Fitting a nanobody to the mixed surface of a UPF0235 protein

A surface that mixes charged and greasy side chains asks two things of a binder: it must cover the nonpolar patches and find partners for the charges it takes away from water. The target here, UPF0235 protein SAMN02745702_02688 from Desulfovibrionaceae, presented such a surface across its strands and helices. All structures and binding changes below were predicted by computation, and none was confirmed by measurement.

Target sequence: MPLPEYAKQHDSEHWTLDVWVQPGAKKSQVEGLHDGCLKIRLMAPAVENKANKALVAFIAKELSLKKNKVQIFRGEKNRRKTVMVEAGAEPSWPV

Starting nanobody: QVQLQESGGGLVQPGGSLRLSCAASGDFLRLPAVGWYRQAPGHQRELVAVKNVPDPDEYTESVKGRFTISRDNARKMVYLQMNSLKPEDTAVYYCNAKSRRLLDDGIKEYEYWGQGTQVTVSS

Predicted structure:
Amino acid sequence: MPLPEYAKQHDSEHWTLDVWVQPGAKKSQVEGLHDGCLKIRLMAPAVENKANKALVAFIAKELSLKKNKVQIFRGEKNRRKTVMVEAGAEPSWPV
Amino acid sequence: QVQLQESGGGLVQPGGSLRLSCAASGDFLRLPAVGWYRQAPGHQRELVAVKNVPDPDEYTESVKGRFTISRDNARKMVYLQMNSLKPEDTAVYYCNAKSRRLLDDGIKEYEYWGQGTQVTVSS
């Protein structure tokens, strides 16, 4: 199966997701694609550190990974972010 | 908490080859940038090569086509294959790694260095 547009494998253990994050939602959920990114609404205030921590937790849960396997690699101050994940097998992509 | 230990340095004739190794302890997979710097006597420490994830690898211009960096995630190793060595490559070579952690007050960057291994290219 080809990878989703927002996902890329870099080596046997490293994958990235390009995400588009909208904080301030009533619940956290994947909302499809936006401009080639995985669109995520977060139930978190629009405060950089709180939104970023909520994003890491949400992605870890969505991909069934421990939180320490997920990191924001780029865009910590922007809605568009690159998230890196450590996984020995291809994650189960939400869309 | 990452510790880095280099090996593989030595004396080699011009045109020869060496392979440097860097053994990492700790959370190697969380290191998106691992690489090599070098310092000759009387000179500033300079980048030689960096193995990046997800970004492209970097090489200083003077080593392109001669040096190849690689990483082995399973063994927690970084390698520098040095071919067509020149006297100008003589230096102490240092393994380097960087990590990022999301803390309560933001993202913090950490940098780690090995102790260095001497490479001498001489007739």

Numbering runs sequentially along each chain, without an antibody scheme. In the starting model, the binder's CDR1 lay against the target's Glu13, His14, Phe73 and Glu86, CDR2 covered strand residues including His10, Phe73 and Met84, and CDR3 reached Glu76 and the helix carrying Asn49, Asn52 and Lys53. Each step put one mutation into the template, the best binder so far.

With Leu102Ser in CDR3, the binder likely ranked below the template. Leucine had rested against the target's Asn52 and Lys53, whereas serine only grazed Ile72 and Glu76. A small polar side chain probably could not cover the helix as leucine had.

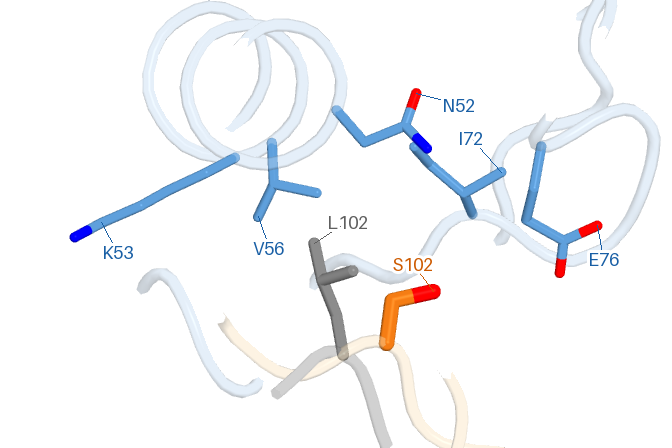
Leu102Ser near Asn52, Lys53 and Val56, with the old side chain gray, the new one orange and target residues blue. Dashes in these pictures mark polar contacts in a single prediction; the description keeps to bonds found in a majority of the models.

Introducing Asp27Arg into CDR1 left predicted affinity about unchanged, and the template stayed. Aspartate had sat near the like charge of the target's Glu86. Arginine formed a salt bridge with it and a hydrogen bond to the target's Asn68 backbone, but also approached the positive Lys69, which may have cancelled the gain.

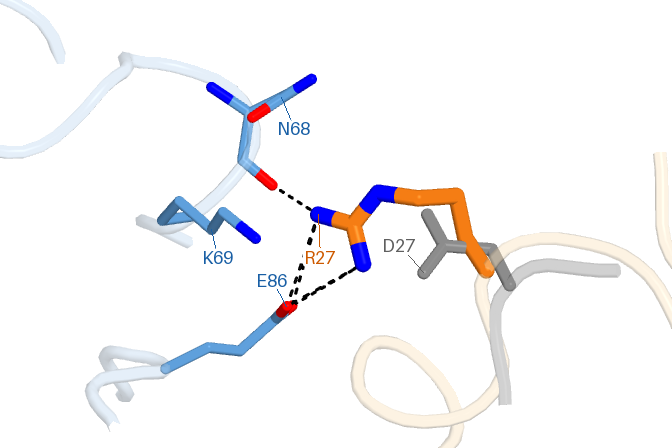
Asp27Arg with the target's Asn68, Lys69 and Glu86.

The computed affinity of the CDR1 variant Leu29Arg came out behind the template's. Leucine had nestled against the target's Glu13, His14 and Glu86. Arginine kept a backbone hydrogen bond to His14 and added a salt bridge to Glu13, but no longer packed against His14. That close fit seemed to be worth more than an ion pair.

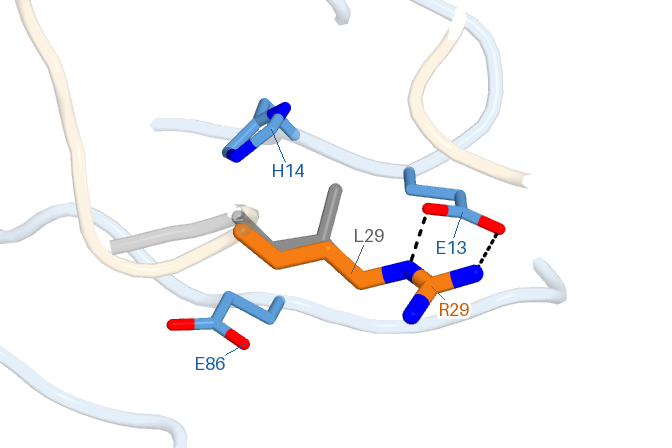
Leu29Arg with the target's Glu13, His14 and Glu86.

The CDR2 variant Asp55Arg showed reduced binding in the prediction. Both residues touched the target's Phe73, but only aspartate formed a salt bridge with its Arg74. Putting a positive charge where an acid had met an arginine was the likely cost.

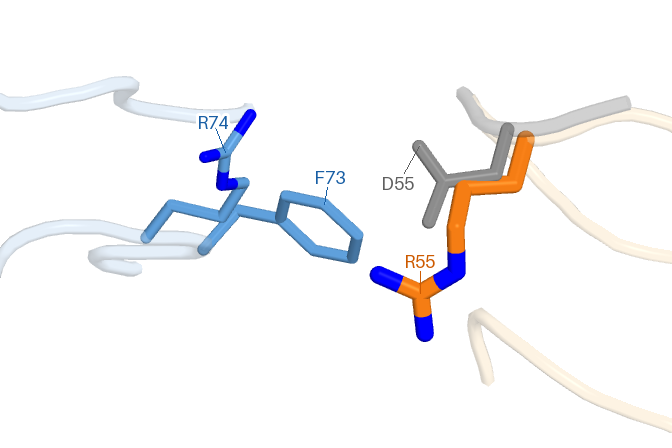
Asp55Arg with the target's Phe73 and Arg74.

Taken on its own, Asp55Glu also appeared to disfavor modelled binding. Glutamate preserved both the Phe73 contact and the Arg74 salt bridge, yet the binder's Val53 lost touch with the target's Met84. Charge alone was apparently not enough, and the extra methylene may have nudged the loop.

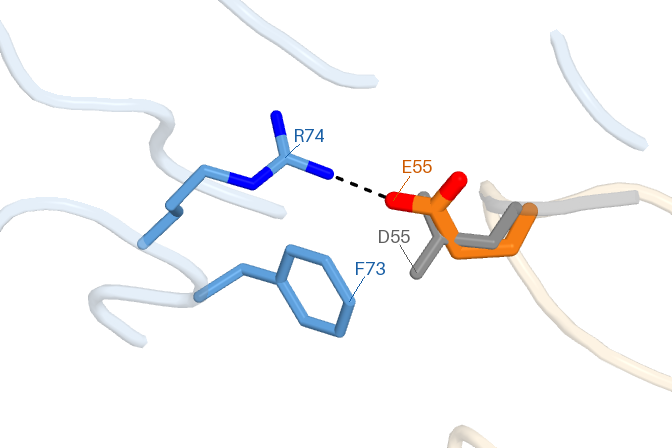
Asp55Glu with the target's Phe73 and Arg74.

For predicted binding, Pro54Gly in CDR2 was beneficial, and this variant became the template. Proline had lain against the target's His10, Thr16, Phe73 and Met84. Glycine gave up those contacts and made a backbone hydrogen bond to Arg74, while the binder's Asp27 was no longer close to the target's Glu86. Proline's rigid ring, which leaves no amide hydrogen to donate, may have constrained the loop awkwardly.

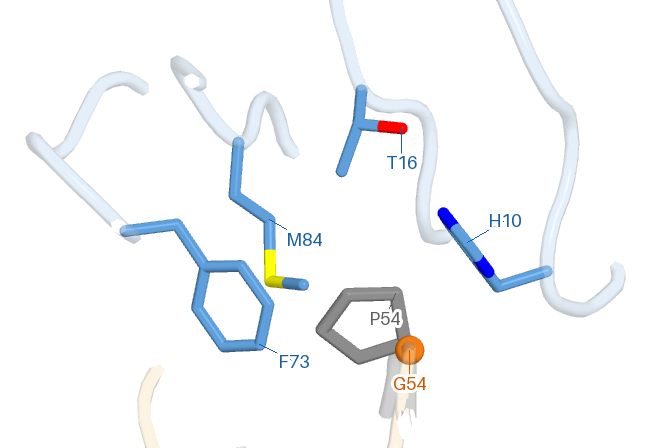
Pro54Gly with the target's His10, Thr16, Phe73 and Met84.

With Asp105Glu in CDR3, the binder likely ranked alongside the template, which was retained. Either acid only brushed the target's Asn49, so a longer side chain had little to change.

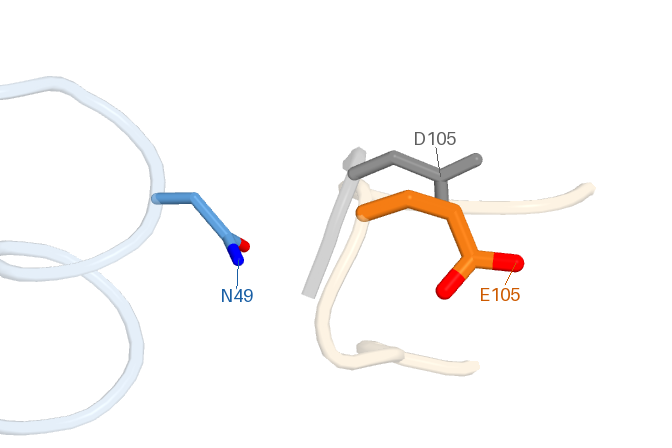
Asp105Glu with the target's Asn49.

Introducing Leu29Val decreased predicted affinity. Valine kept leucine's contacts with the target's Glu13, His14 and Glu86, but the binder's framework Asn73 lost a hydrogen bond to Glu13, and its Asp27 again neared Glu86. The shorter, branched side chain perhaps filled the site less well and shifted its neighbors.

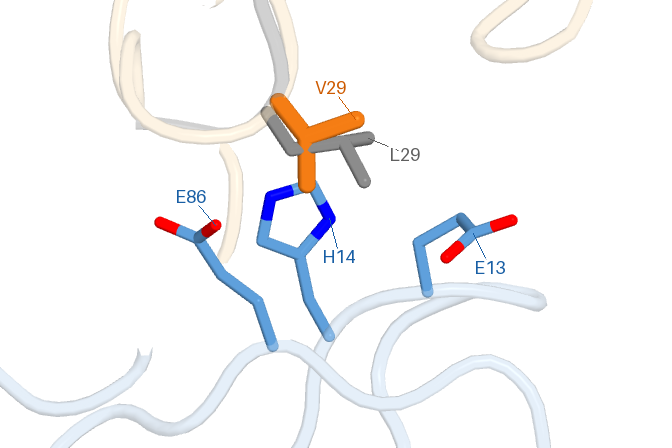
Leu29Val with the target's Glu13, His14 and Glu86.

The computed affinity of the Asp55Tyr variant fell far behind the template's. Tyrosine leaned on the target's Phe73 and Arg74 and hydrogen-bonded to the latter, but the salt bridge was gone, as was the bond from the binder's Asn73 to Glu13. A bulky neutral ring seemed a poor substitute for a compact acid.

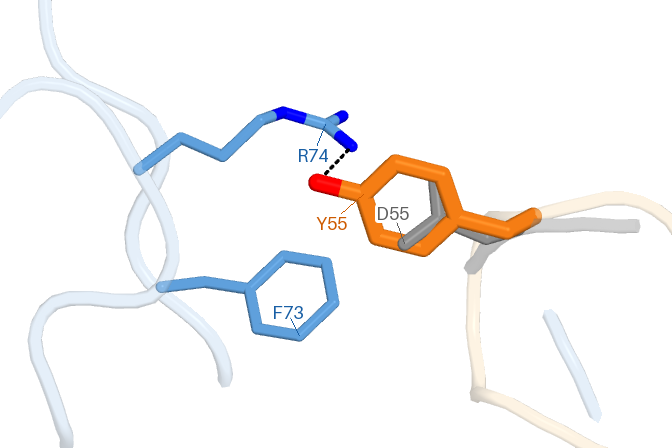
Asp55Tyr with the target's Phe73 and Arg74.

The CDR3 variant Gly106Arg showed sharply reduced binding in the model. Like glycine, arginine made only glancing contact with the target's Asn49, but the loop around it changed. The binder's Asp104 lost its bonds to Asn49 and Lys53, with Asp105 taking over the lysine, and Leu102 left Asn52. Glycine probably allowed a loop shape that arginine could not.

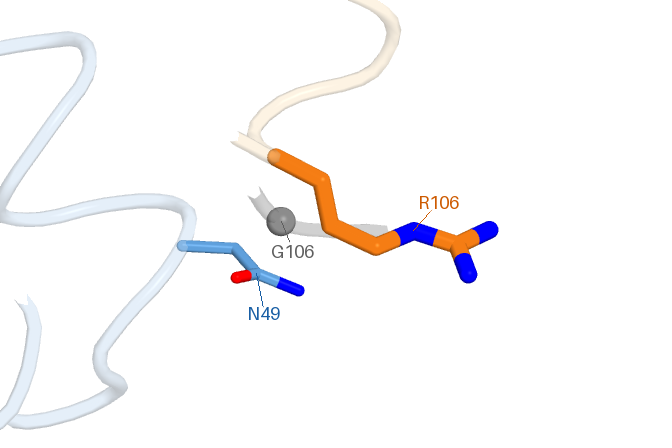
Gly106Arg with the target's Asn49.

Asp55Leu, by itself, appeared to disfavor predicted binding strongly. Leucine has no charge to replace aspartate's salt bridge with the target's Arg74, but this variant could not be placed reliably on the target, so its contacts remained unknown.

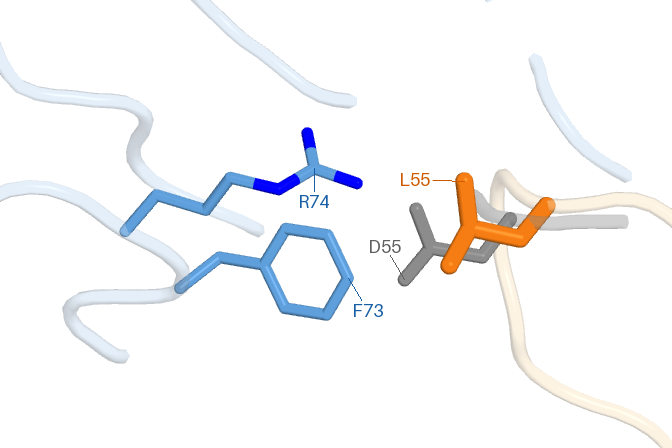
Asp55Leu laid onto the earlier design's pose, with the target's Phe73 and Arg74.

Val53Ile in CDR2 was predicted to be beneficial, and it joined Gly54 in the template. Isoleucine touched the same target residues as valine, His10, His14 and Met84, so the contacts did not explain the gain. Its extra carbon may have filled that patch more snugly, even though the binder's Asp27 drew near Glu86 again.

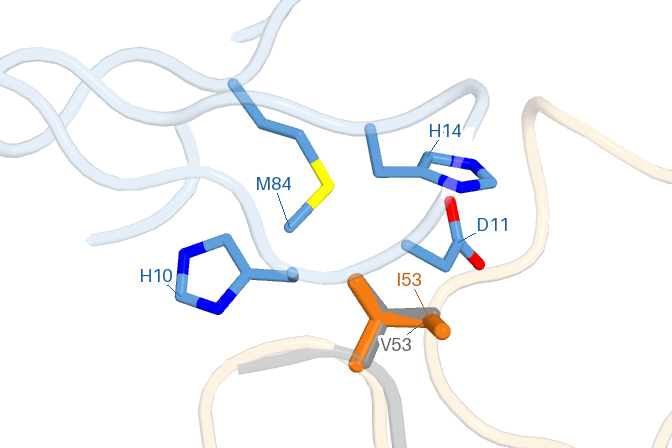
Val53Ile with the target's His10, His14 and Met84.

With Asp104Gly in CDR3, the binder likely ranked far below the template. Aspartate had made a salt bridge to the target's Lys53 and a backbone hydrogen bond to Asn49. Glycine held no lasting contact, and the binder's Gly106 also lost a backbone bond to Asn49, suggesting that the acid anchored this stretch of loop.

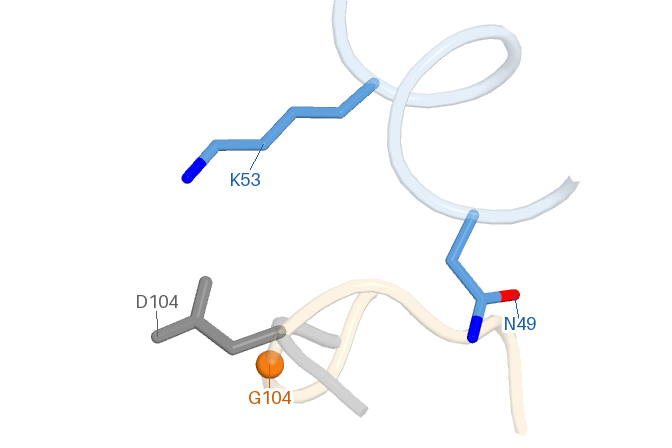
Asp104Gly with the target's Asn49 and Lys53.

Introducing Ile107Lys into CDR3 greatly decreased predicted affinity. Isoleucine had packed against the target's Ile72 and Glu76, but lysine found no stable partner, despite the nearby acid. The binder's Leu102 also left Val56, and both Asp104 and Gly106 lost their backbone bonds to Asn49. The nonpolar side chain may have braced the loop.

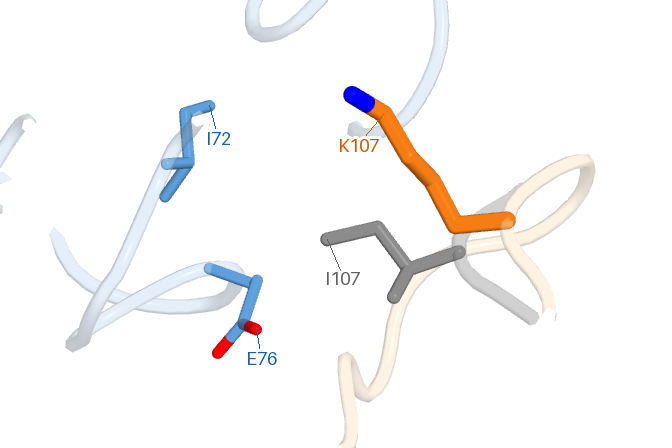
Ile107Lys with the target's Ile72 and Glu76.

Leu29Arg, now tried in the template carrying Ile53 and Gly54, came out behind in computed affinity. Arginine again formed a salt bridge with the target's Glu13, but gave up leucine's packing against both His14 and Glu86. A new backbone hydrogen bond between the binder's Arg30 and the target's Gln71 apparently did not compensate.

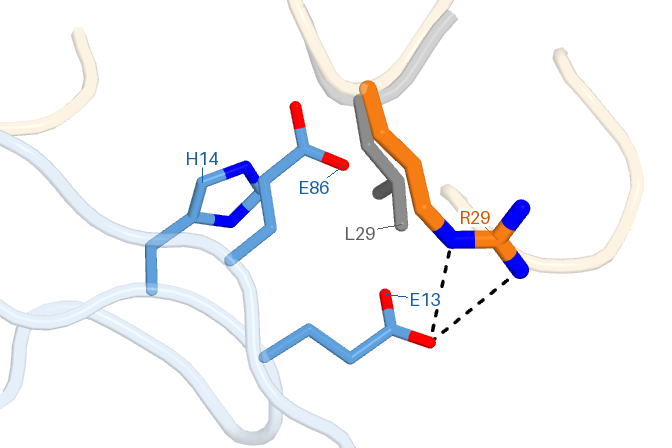
Leu29Arg with the target's Glu13, His14 and Glu86.

The Leu102Gln variant showed reduced binding in the prediction. Glutamine still reached the target's Asn52 and Lys53 but missed Val56, which leucine touched in this template, and the binder's Arg100 lost a hydrogen bond to the Phe73 backbone. Together with serine, this suggested a need for nonpolar bulk here.

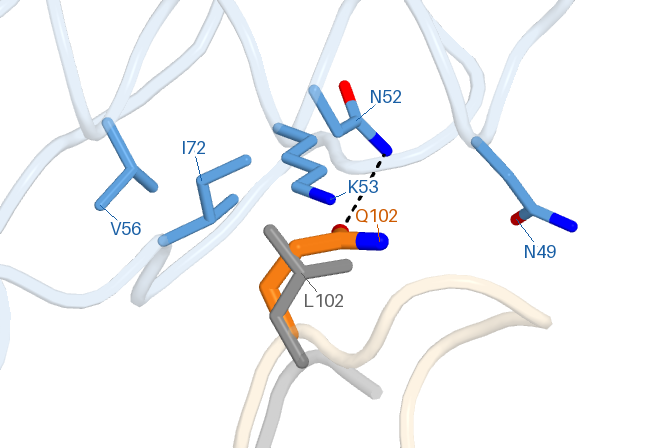
Leu102Gln with the target's Asn52, Lys53 and Val56.

Taken alone, Gly54Val appeared to favor modelled binding, and it entered the template. Valine traded glycine's backbone bond to the target's Arg74 for packing against His10 and Phe73. New backbone hydrogen bonds linked the binder's Ile53 to His10 and its Arg30 to Gln71 and Glu86, while Asp27 was no longer near Glu86. Valine plausibly restored nonpolar contact without proline's constraint.

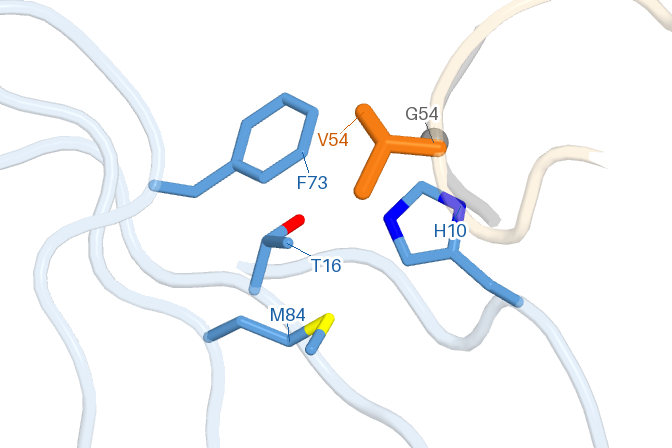
Gly54Val with the target's His10, Thr16, Phe73 and Met84.

For predicted binding, Val54Met was harmful. Methionine extended valine's contacts to the target's Thr16 and Met84, the same set proline had touched, but the binder's Ile53 lost its backbone bond to His10. The longer side chain may have pushed the loop away from the strand.

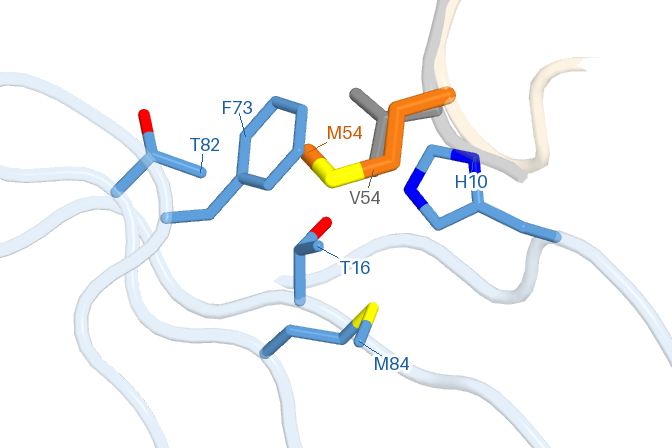
Val54Met with the target's His10, Thr16, Phe73 and Met84.

The best design overall carried Val53Ile + Pro54Val, the latter reached by way of glycine. It was predicted to bind far better than the starting nanobody, with a confidently modelled interface.

Final nanobody: QVQLQESGGGLVQPGGSLRLSCAASGDFLRLPAVGWYRQAPGHQRELVAVKNIVDPDEYTESVKGRFTISRDNARKMVYLQMNSLKPEDTAVYYCNAKSRRLLDDGIKEYEYWGQGTQVTVSS

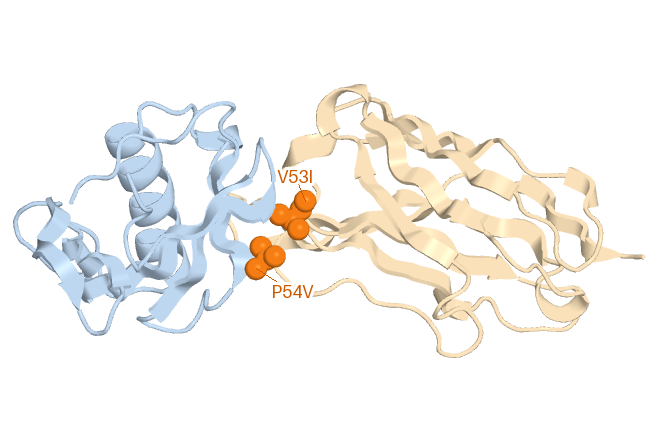
The whole final complex, with the target pale blue, the binder pale orange and the side chains that differ from the start as orange spheres.

On the target's strands, the predictions favor compact, branched nonpolar residues in the binder's CDR2: Ile53 against His10, His14 and Met84, and Val54 against His10 and Phe73. Beside them they favor Asp55 facing the target's Arg74, where even glutamate fell short, and in CDR1 they prefer Leu29 against His14 to either valine or arginine. In CDR3, they favor Leu102 on the target's helix, Asp104 paired with its Lys53, glycine at 106 and Ile107 against its Glu76. Binder positions 27 and 105 tolerated the one change tried at each.

The predictions argue against swapping these nonpolar residues for polar or charged ones, even near an opposite charge, and against removing the aspartates at 55 and 104, crowding position 106, or putting proline or methionine at 54. Touching more of this target seemed to matter less than a fit that left the neighboring hydrogen bonds and salt bridges in place.